# Side-chain replacements in a minibinder against a DUF1885 family protein

The target is a DUF1885 family protein from Bacillales, possibly a single domain of it. The site is largely helical, with adjoining loops and strands, and mixes charged, polar and aromatic side chains. A 63-residue minibinder meets it mainly through the binder's second and third helices.

Target sequence: MKLQSAYIYFVDGSTAASASIDDVKAKFTRYVDMTTKTGKQLGWTYADAAFPYTLEERPDGKDAWFLLKGKDPNMYKAIVVGVGSKNENGSEKHYIQVSLPESATHGDKNKANEYCRYLARDYKAELHLFNNRIQYFQPRKP

Starting design: QNFFASMDDEEEERLYLFLDILTQAVLLELYRNGASEEVQQFYTEEMQQIVDAVAEELYEARQ

Structure prediction before any mutation:
């Protein structure tokens, strides 16, 4: 399966050492609440545009990942969000992984980038983008 | 003087939301008007680079 992924690494200076899949789901709940408030201020249903997905849990993804399934698959098809870790120099480095399936739309790519930045900013983490660029949100002087 | 250096966390969040609103509105119009795959990809990539540049300037300004 060919997936494009971006990674949000928890590093020194991040607000946490890791996130559970439930922690990440809560961040999306906050995102929806925030964009709903923005939409009411603008007189527009911006939340439907900001989060055009239904969050789906799958048995094979229990505690590890969930699917953001597009409500309008012509414009928004799917984003996969998961958590994991890797061994780096004898210690675990935790991350959130945001993946675009091969069938992903340009709308999915745009929203995945937005969600990656939102999560990385909120956790003050190190973001490795789909285009291989790295963005830093952790303070340089903790 | 430096616009980014004067921003607080709420202003940053609203800037990112504004850029997202703009990007989505234009991408939707391109899609609805039958823009080619190449045009949609070009637009998405250009907007991503703009947002990346904004993110880098905000980070440097906070140092």
């Amino acid at each position: 399966m060919k997936l494009q992924s971006a990674y949000i690494y928890f590093v020194d200076g991040s607000t946490a050492a890791s996130a559970s899949i439930d922690d990440v789901k809560a961040k999306f709940t906050r995102y929806v609440d925030m964009t709903t408030k923005t939409g009411k201020q603008l007189g527009w249903t911006y939340a439907d545009a900001a989060f055009p997905y239904t969050l789906e849990e799958r048995p094979d993804g229990k505690d590890a990942w969930f699917l953001l399934k597009g409500k309008d698959p012509n414009m928004y098809k799917a984003i996969v969000v998961g958590v994991g870790s890797k061994n780096e120099n004898g210690s675990e480095k935790h991350y959130i992984q945001v993946s675009l399936p091969e069938s992903a739309t340009h709308g999915d790519k745009n929203k995945a980038n937005e969600y990656c930045r939102y999560l990385a900013r909120d956790y003050k983490a190190e973001l490795h983008l789909f285009n291989n660029r790295i963005q830093y949100f952790q303070p340089r002087k903790p | 003087q430096n616009f980014f250096a004067s921003m607080d966390d709420e202003e940053e969040e609203r800037l990112y939301l504004f850029l997202d609103i703009l990007t989505q509105a234009v991408l939707l119009e391109l899609y609805r008007n039958g823009a080619s795959e190449e045009v949609q990809q070009f637009y998405t990539e250009e907007m991503q680079q703009i947002v990346d540049a904004v993110a880098e300037e905000l980070y440097e300004a906070r140092q």

All structures here are predictions, and every statement about binding is inferred from them rather than measured. Each mutant makes one replacement in the best design so far and is compared with that design.

## Asp52→Phe

Binder Asp52, in helix 3, forms a salt bridge with target Arg133 and a hydrogen bond to Gln135. With Phe here, the mutant is expected to be a weaker binder. No reliable pose emerges, plausibly because a phenyl ring can replace neither polar interaction. The starting design is kept.

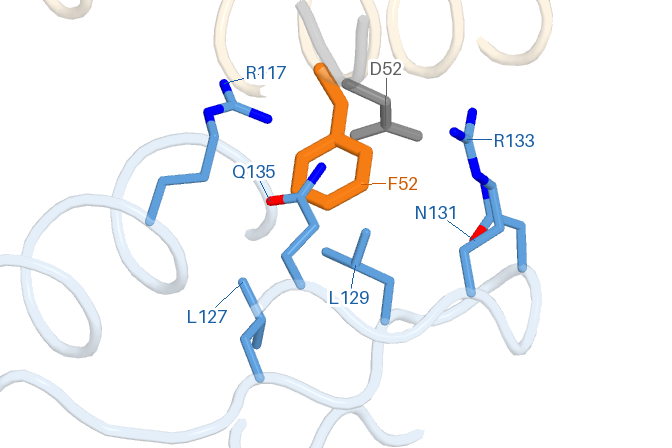
Asp52→Phe overlaid on the earlier pose near target Arg117, Arg133 and Gln135, with the old side chain gray, the new one orange and target residues blue. These views use one predicted model apiece and draw its polar contacts as dashes; the discussion ignores those that don't recur across predictions.

## Gln24→Asp

In helix 2, binder Gln24 hydrogen-bonds to target Tyr76 and rests against Lys111. The Asp mutant is expected to be a much stronger binder and becomes the best design so far. Asp24 hydrogen-bonds to target Tyr46 and Asn110 and takes over the salt bridge to Lys111 from binder Asp20, which now pairs with target Arg117. A short carboxylate appears to suit this cluster of donors well enough to offset the nearby negative charge of target Glu114.

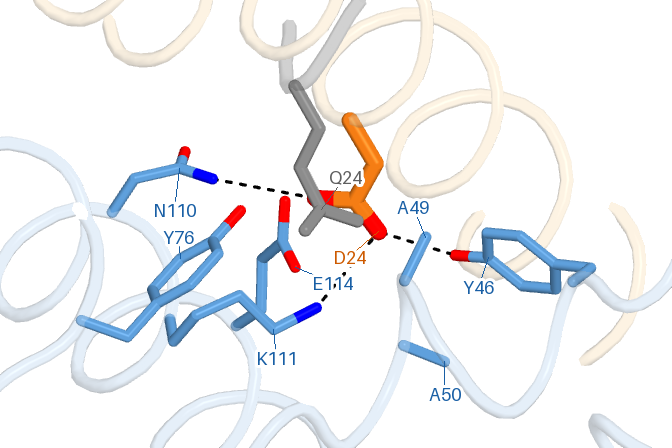
Gln24→Asp with target Tyr46, Tyr76, Asn110, Lys111 and Glu114.

## Ala55→Ser

Binder Ala55, in helix 3, only grazes target Gln135. Ser is expected to give a stronger binder and is carried forward alongside Asp24. Its own contacts with target Arg117 and Gln135 are faint and do not explain the gain. The benefit may be indirect: hydrogen bonds appear from binder Asp20, Glu37 and the Asp52 backbone to target Tyr31, His106 and Gln135, respectively, although some salt bridges are lost.

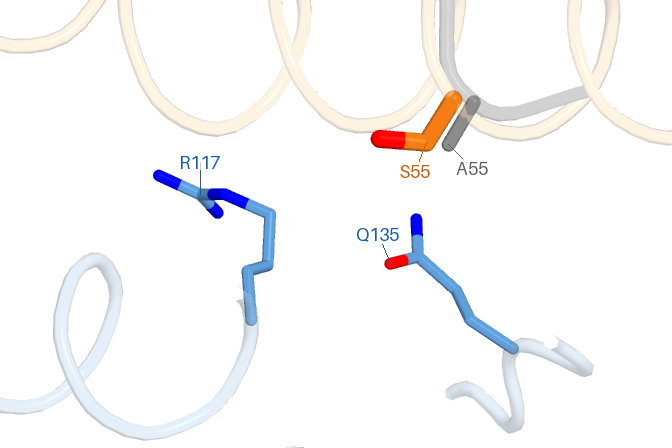
Ala55→Ser with target Arg117 and Gln135.

## Ile21→Phe

Binder Ile21 lies in helix 2 against target Tyr46. Replacing it with Phe is expected to make a much weaker binder. The ring reaches target Trp44, Tyr46, Ala49 and Ala50, but the binder adopts a different pose, suggesting that the original arrangement does not readily accommodate it. Ile21 stays.

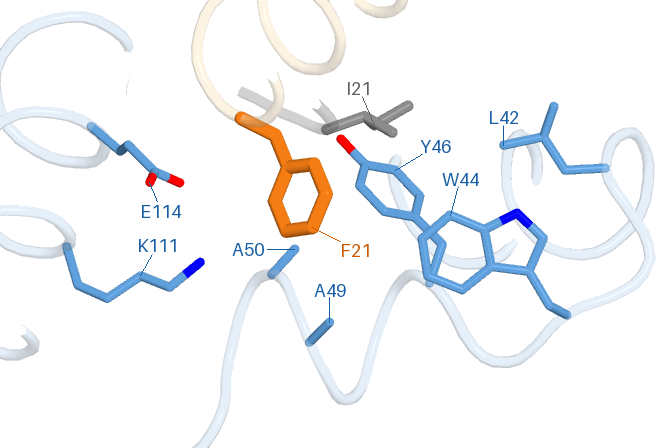
Ile21→Phe with target Trp44, Tyr46, Ala49 and Ala50.

## Asp24→Leu

Binder Asp24 bonds with target Tyr46, Asn110 and Lys111. The Leu mutant is expected to be a much weaker binder and is set aside. Its placement on the target is uncertain. Leu is branched like Asp but nonpolar, so it probably leaves those polar groups without a partner.

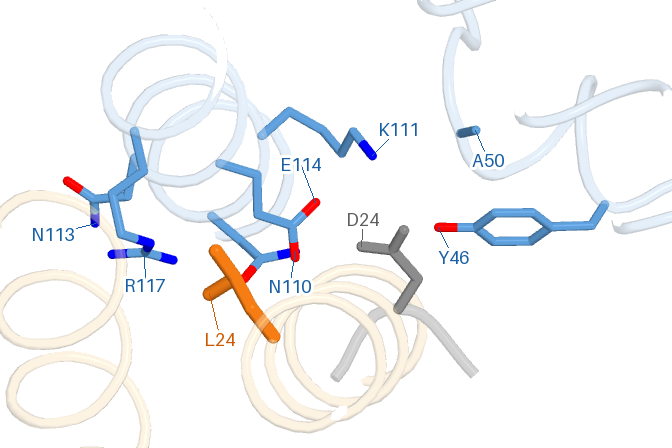
Asp24→Leu overlaid on the earlier pose, with target Tyr46, Asn110, Lys111 and Glu114.

## Tyr31→Val

The binder's Tyr31, in helix 2, lies against the target loop residues Asn74 and Met75. With Val, a weaker binder is expected. The shorter side chain still touches Met75 but no longer Asn74, so it likely covers too little of this loop. The binder keeps its Tyr.

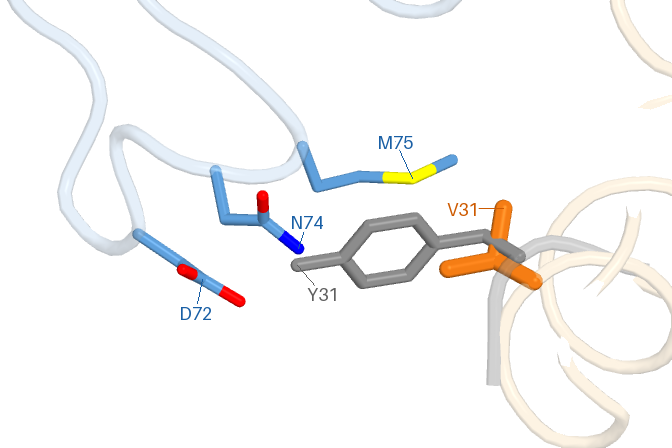
Binder Tyr31→Val with target Asp72, Asn74 and Met75.

## Tyr59→Phe

Binder Tyr59, in helix 3, contacts target Tyr136 and Phe137 and hydrogen-bonds to the Gln138 backbone. The Phe mutant is expected to be a weaker binder and is dropped. Its ring touches target Tyr136 and Arg140, but the hydrogen bond and the Phe137 contact are gone. The hydroxyl probably helps hold the ring in place.

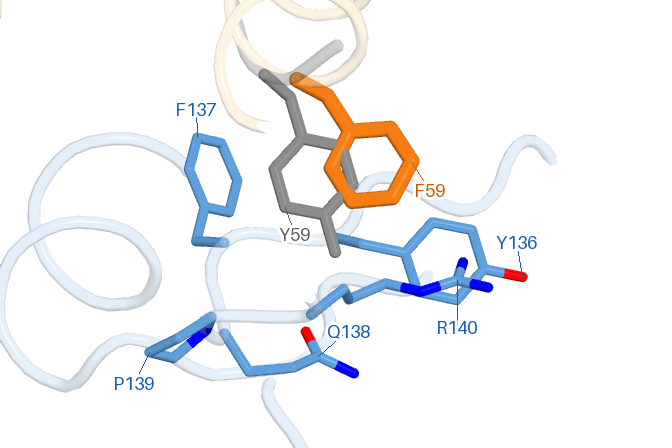
Tyr59→Phe with target Tyr136, Phe137, Gln138 and Arg140.

## Gln48→Asp

From helix 3, binder Gln48 hydrogen-bonds to target Asn113 and Arg117. Asp here is expected to yield a weaker binder, so Gln remains. Asp48 keeps a hydrogen bond to Asn113 and forms a salt bridge with Arg117, but binder Glu56 loses target Arg133 and binder Asp20 loses target Tyr31. The shorter side chain may make its ion pair at the expense of the fit elsewhere.

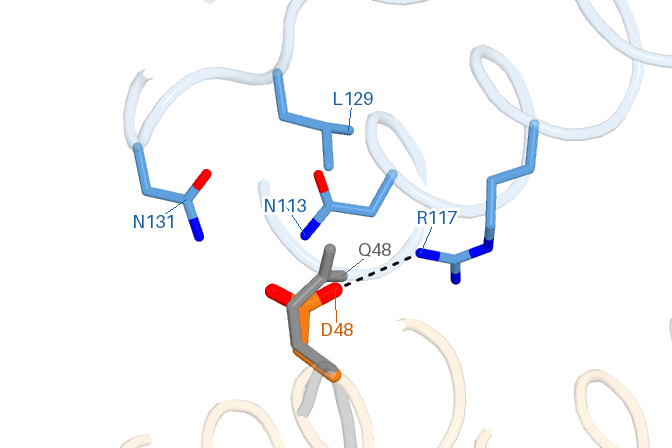
Gln48→Asp with target Asn113 and Arg117.

## Glu13→Ile

Binder Glu13, in helix 2, forms salt bridges with target Arg30 and Arg121 and leans on Met34. The Ile mutant is expected to be a much weaker binder and is not kept. Ile13 retains only the Met34 contact. Binder Glu12 picks up a salt bridge to target Arg121, but this apparently cannot replace a carboxylate placed between the arginines.

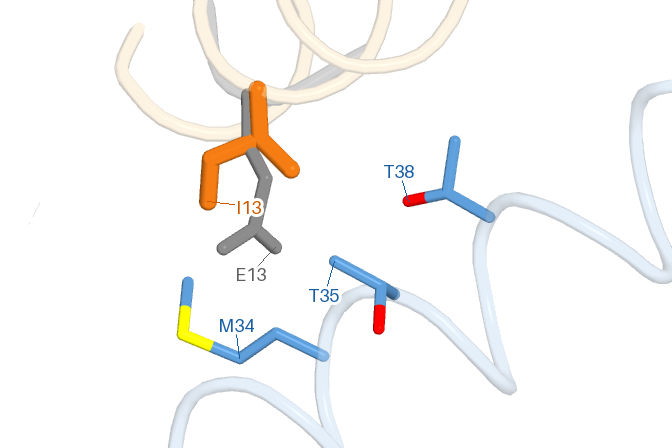
Glu13→Ile with target Met34, Thr35 and Thr38, the old binder overlaid on the new pose.

## Ile21→Asp

Binder Ile21 offers a nonpolar surface to target Tyr46. A much weaker binder is expected when Asp takes its place, and Ile is retained. The prediction settles on no dependable pose. A charge is likely costly to bury against this aromatic patch, particularly with binder Asp20 and Asp24 close by.

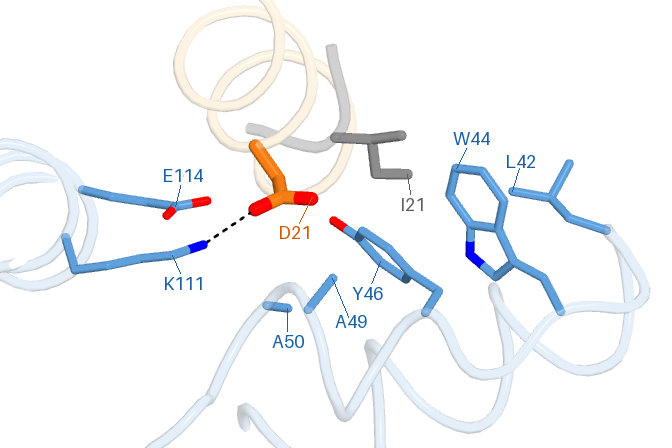
Ile21→Asp with target Leu42, Trp44 and Tyr46.

## Asp24→Asn

Binder Asp24 pairs with target Lys111 and hydrogen-bonds to Tyr46 and Asn110. Its amide counterpart, Asn, is expected to give a much weaker binder and is not adopted. Asn24 still touches Lys111, without a salt bridge, and its hydrogen bonds move to target Tyr76 and the Ala49 backbone. Because Asn and Asp are nearly the same size, the carboxylate itself seems to be what matters.

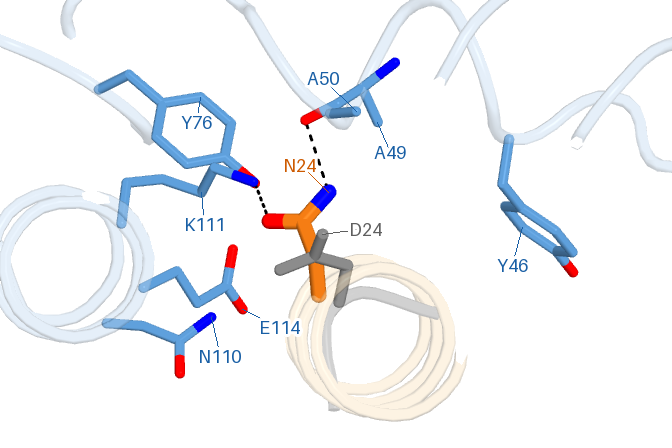
Asp24→Asn with target Tyr46, Ala49, Tyr76, Asn110 and Lys111.

## Leu17→Tyr

Binder Leu17, in helix 2, sits against target Thr38. The Tyr mutant is expected to be a much weaker binder. Tyr17 hydrogen-bonds to target Arg30 and touches the target's Tyr31, Met34, Thr35, Thr38 and Tyr118, while binder Glu13 loses contact with Met34. The ring may crowd its neighbors despite these added contacts, and Leu17 stays.

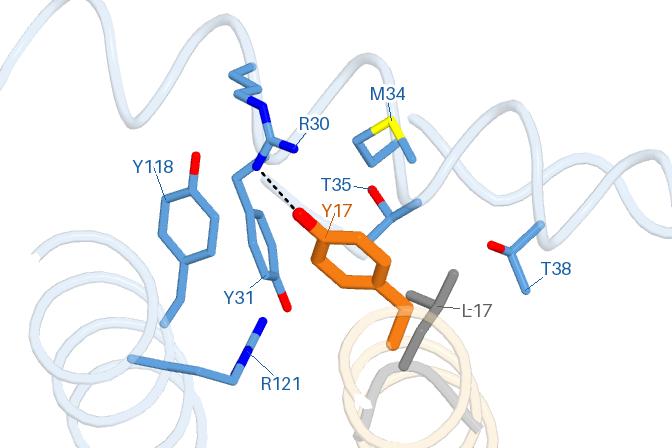
Leu17→Tyr with target Arg30, Tyr31, Met34, Thr35, Thr38 and Tyr118.

## Ser55→Asn

Binder Ser55 makes only glancing contact with target Arg117 and Gln135. With Asn, the design is expected to be a much weaker binder, so Ser is kept. The complex cannot be modelled with confidence. Since Ala and Ser both fit here, the larger amide may simply lack room.

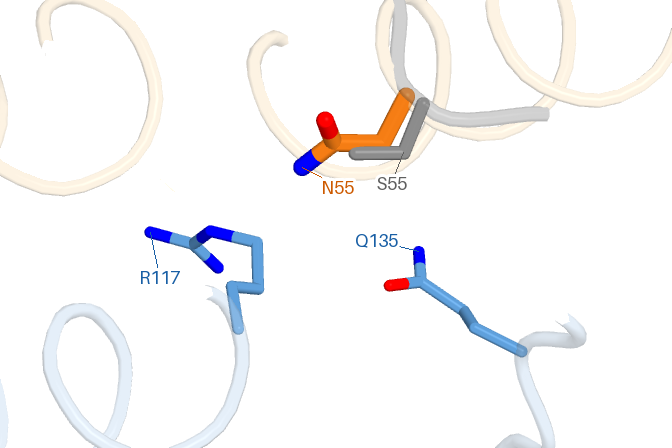
Ser55→Asn overlaid on the earlier pose, with target Arg117 and Gln135.

## Glu13→Gln

The carboxylate of binder Glu13 links target Arg30 and Arg121. Gln is expected to make a weaker binder and is set aside. It merely brushes target Met34 and Arg121, and the salt bridges from this position disappear. Together with the larger predicted loss for Ile, this suggests that the charge matters and that a polar side chain is only a partial substitute.

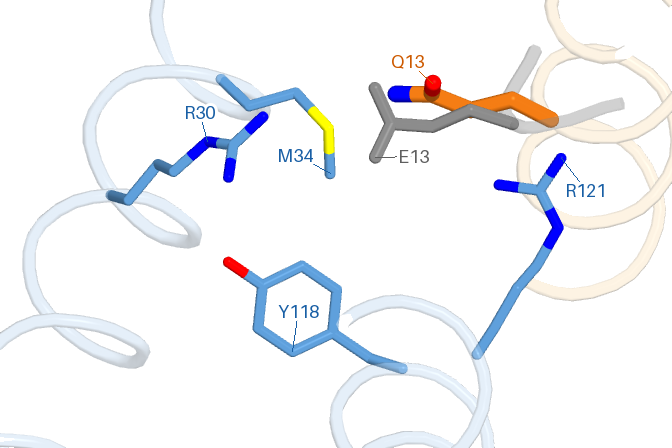
Glu13→Gln with target Arg30, Met34 and Arg121.

## Ile21→Trp

Binder Ile21 contacts target Tyr46. The Trp mutant is expected to be a weaker binder and is not carried forward. Trp21 lies against target Trp44 and Tyr46 and gains a backbone hydrogen bond with Tyr46, but binder Leu17 loses target Thr38. A compact aliphatic side chain seems to fit best, though the contacts do not explain why Trp is tolerated better than Phe.

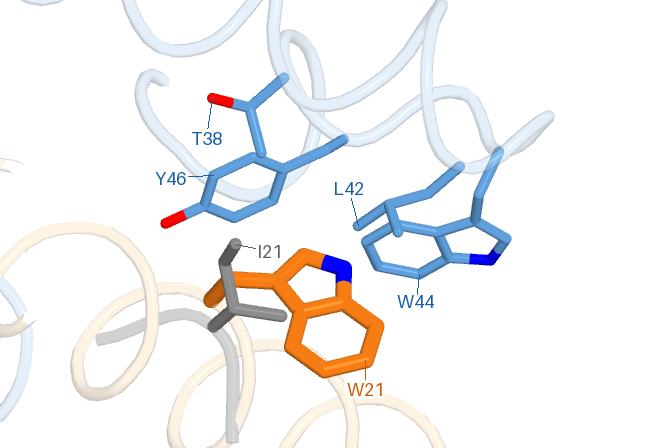
Ile21→Trp with target Thr38, Leu42, Trp44 and Tyr46.

## Tyr59→Asp

Binder Tyr59 spans target Tyr136, Phe137 and the Gln138 backbone. A weaker binder is expected with Asp, leaving Tyr in place. Asp59 forms a salt bridge with target Arg140 but gives up the earlier contacts. Read alongside the Phe mutant, this suggests that the position benefits from both ring and hydroxyl.

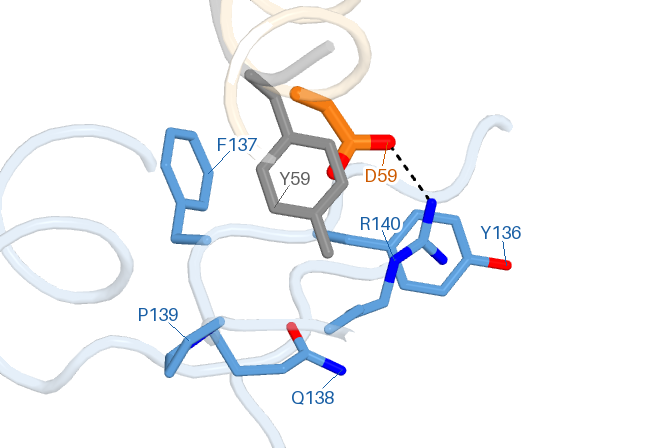
Tyr59→Asp with target Tyr136, Phe137, Gln138 and Arg140.

## Gln41→Lys

Binder Gln41, in helix 3, rests on target His106. The Lys mutant is expected to be a comparable binder, and the best design so far is unchanged. Lys41 touches His106 in the same way, so this contact probably depends little on the group at the side chain's tip.

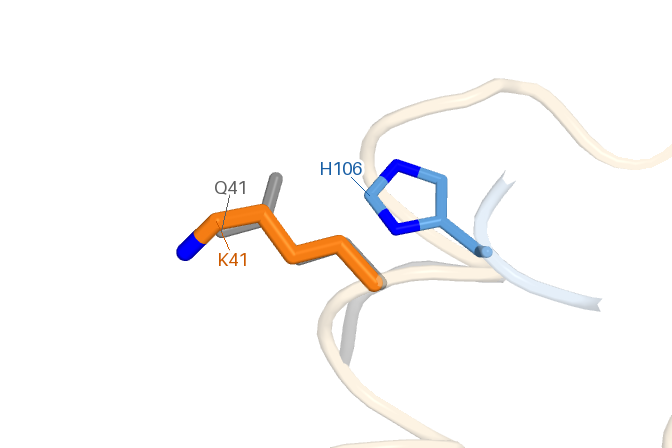
Gln41→Lys with target His106.

## Asp9→Thr

Binder Asp9, early in helix 2, forms a salt bridge with target Lys124. Thr is expected to produce a weaker binder and is dropped. It makes no persistent target contact, and binder Glu13 also loses target Arg30 and Met34. The Asp9 ion pair may help anchor this end of the helix.

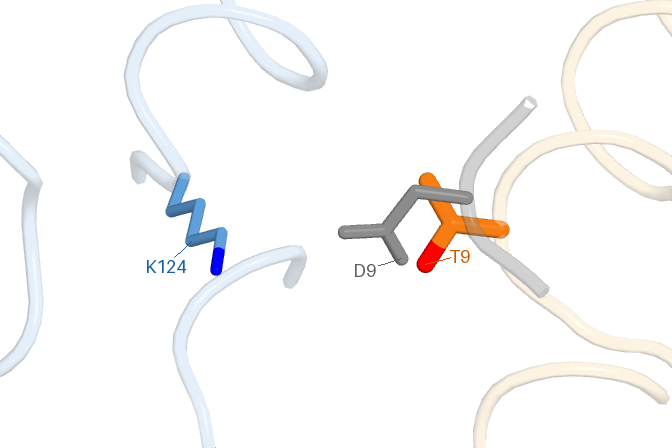
Asp9→Thr with target Lys124.

## Asp24→Tyr

Binder Asp24 sits among target Tyr46, Asn110 and Lys111. The Tyr mutant is expected to be a much weaker binder, so Asp remains. No trustworthy pose is obtained. Like Leu and Asn, Tyr lacks the negative charge, and its ring is probably also too large for the space.

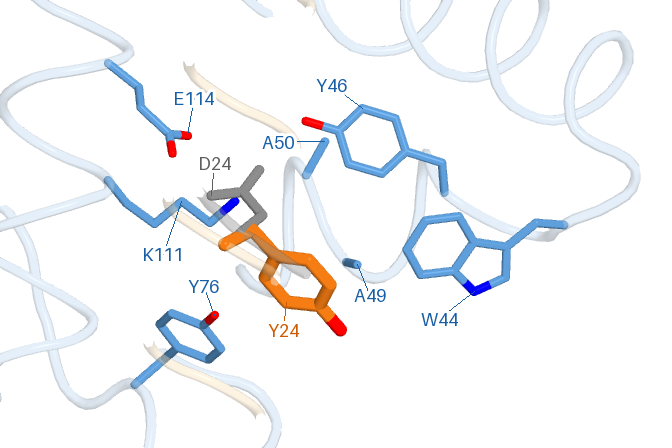
Asp24→Tyr overlaid on the earlier pose, with target Tyr46, Tyr76, Lys111 and Glu114.

## The resulting design

The overall best design carries Gln24→Asp and Ala55→Ser. It is expected to be a much stronger binder than the starting design, and its interface is predicted with confidence.

Final sequence: QNFFASMDDEEEERLYLFLDILTDAVLLELYRNGASEEVQQFYTEEMQQIVDAVSEELYEARQ

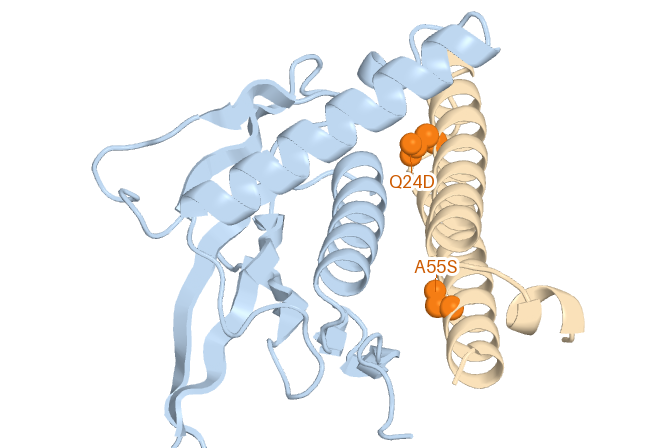
The final complex, with the target pale blue, the binder pale orange and the side chains that differ from the start as orange spheres.

## What the target wants from a binder

Above all, the predictions favor Asp at binder position 24, where it meets target Tyr46, Asn110 and Lys111. On the same helix, they favor Glu13 between target Arg30 and Arg121, and Asp9 opposite target Lys124. Binder Leu17 and Ile21 supply modestly sized aliphatic surfaces for target Thr38 and Tyr46, while the binder's Tyr31 covers target Asn74 and Met75.

On binder helix 3, the predictions favor Gln48 facing target Asn113 and Arg117, Asp52 near target Arg117 and Gln135, a small Ser at position 55, and Tyr59 along target residues 136 to 138. Binder position 41 accepts either Gln or Lys.

The predictions argue against removing the acids at binder positions 9, 13, 24 and 52, placing aromatic rings at 17 or 21, putting Asp at 21, shortening the side chain at 31, or enlarging Ser55. A new contact alone is a poor guide: Asp at 48 or 59 gains a salt bridge and Tyr17 touches more of the target, yet each is expected to give a weaker binder.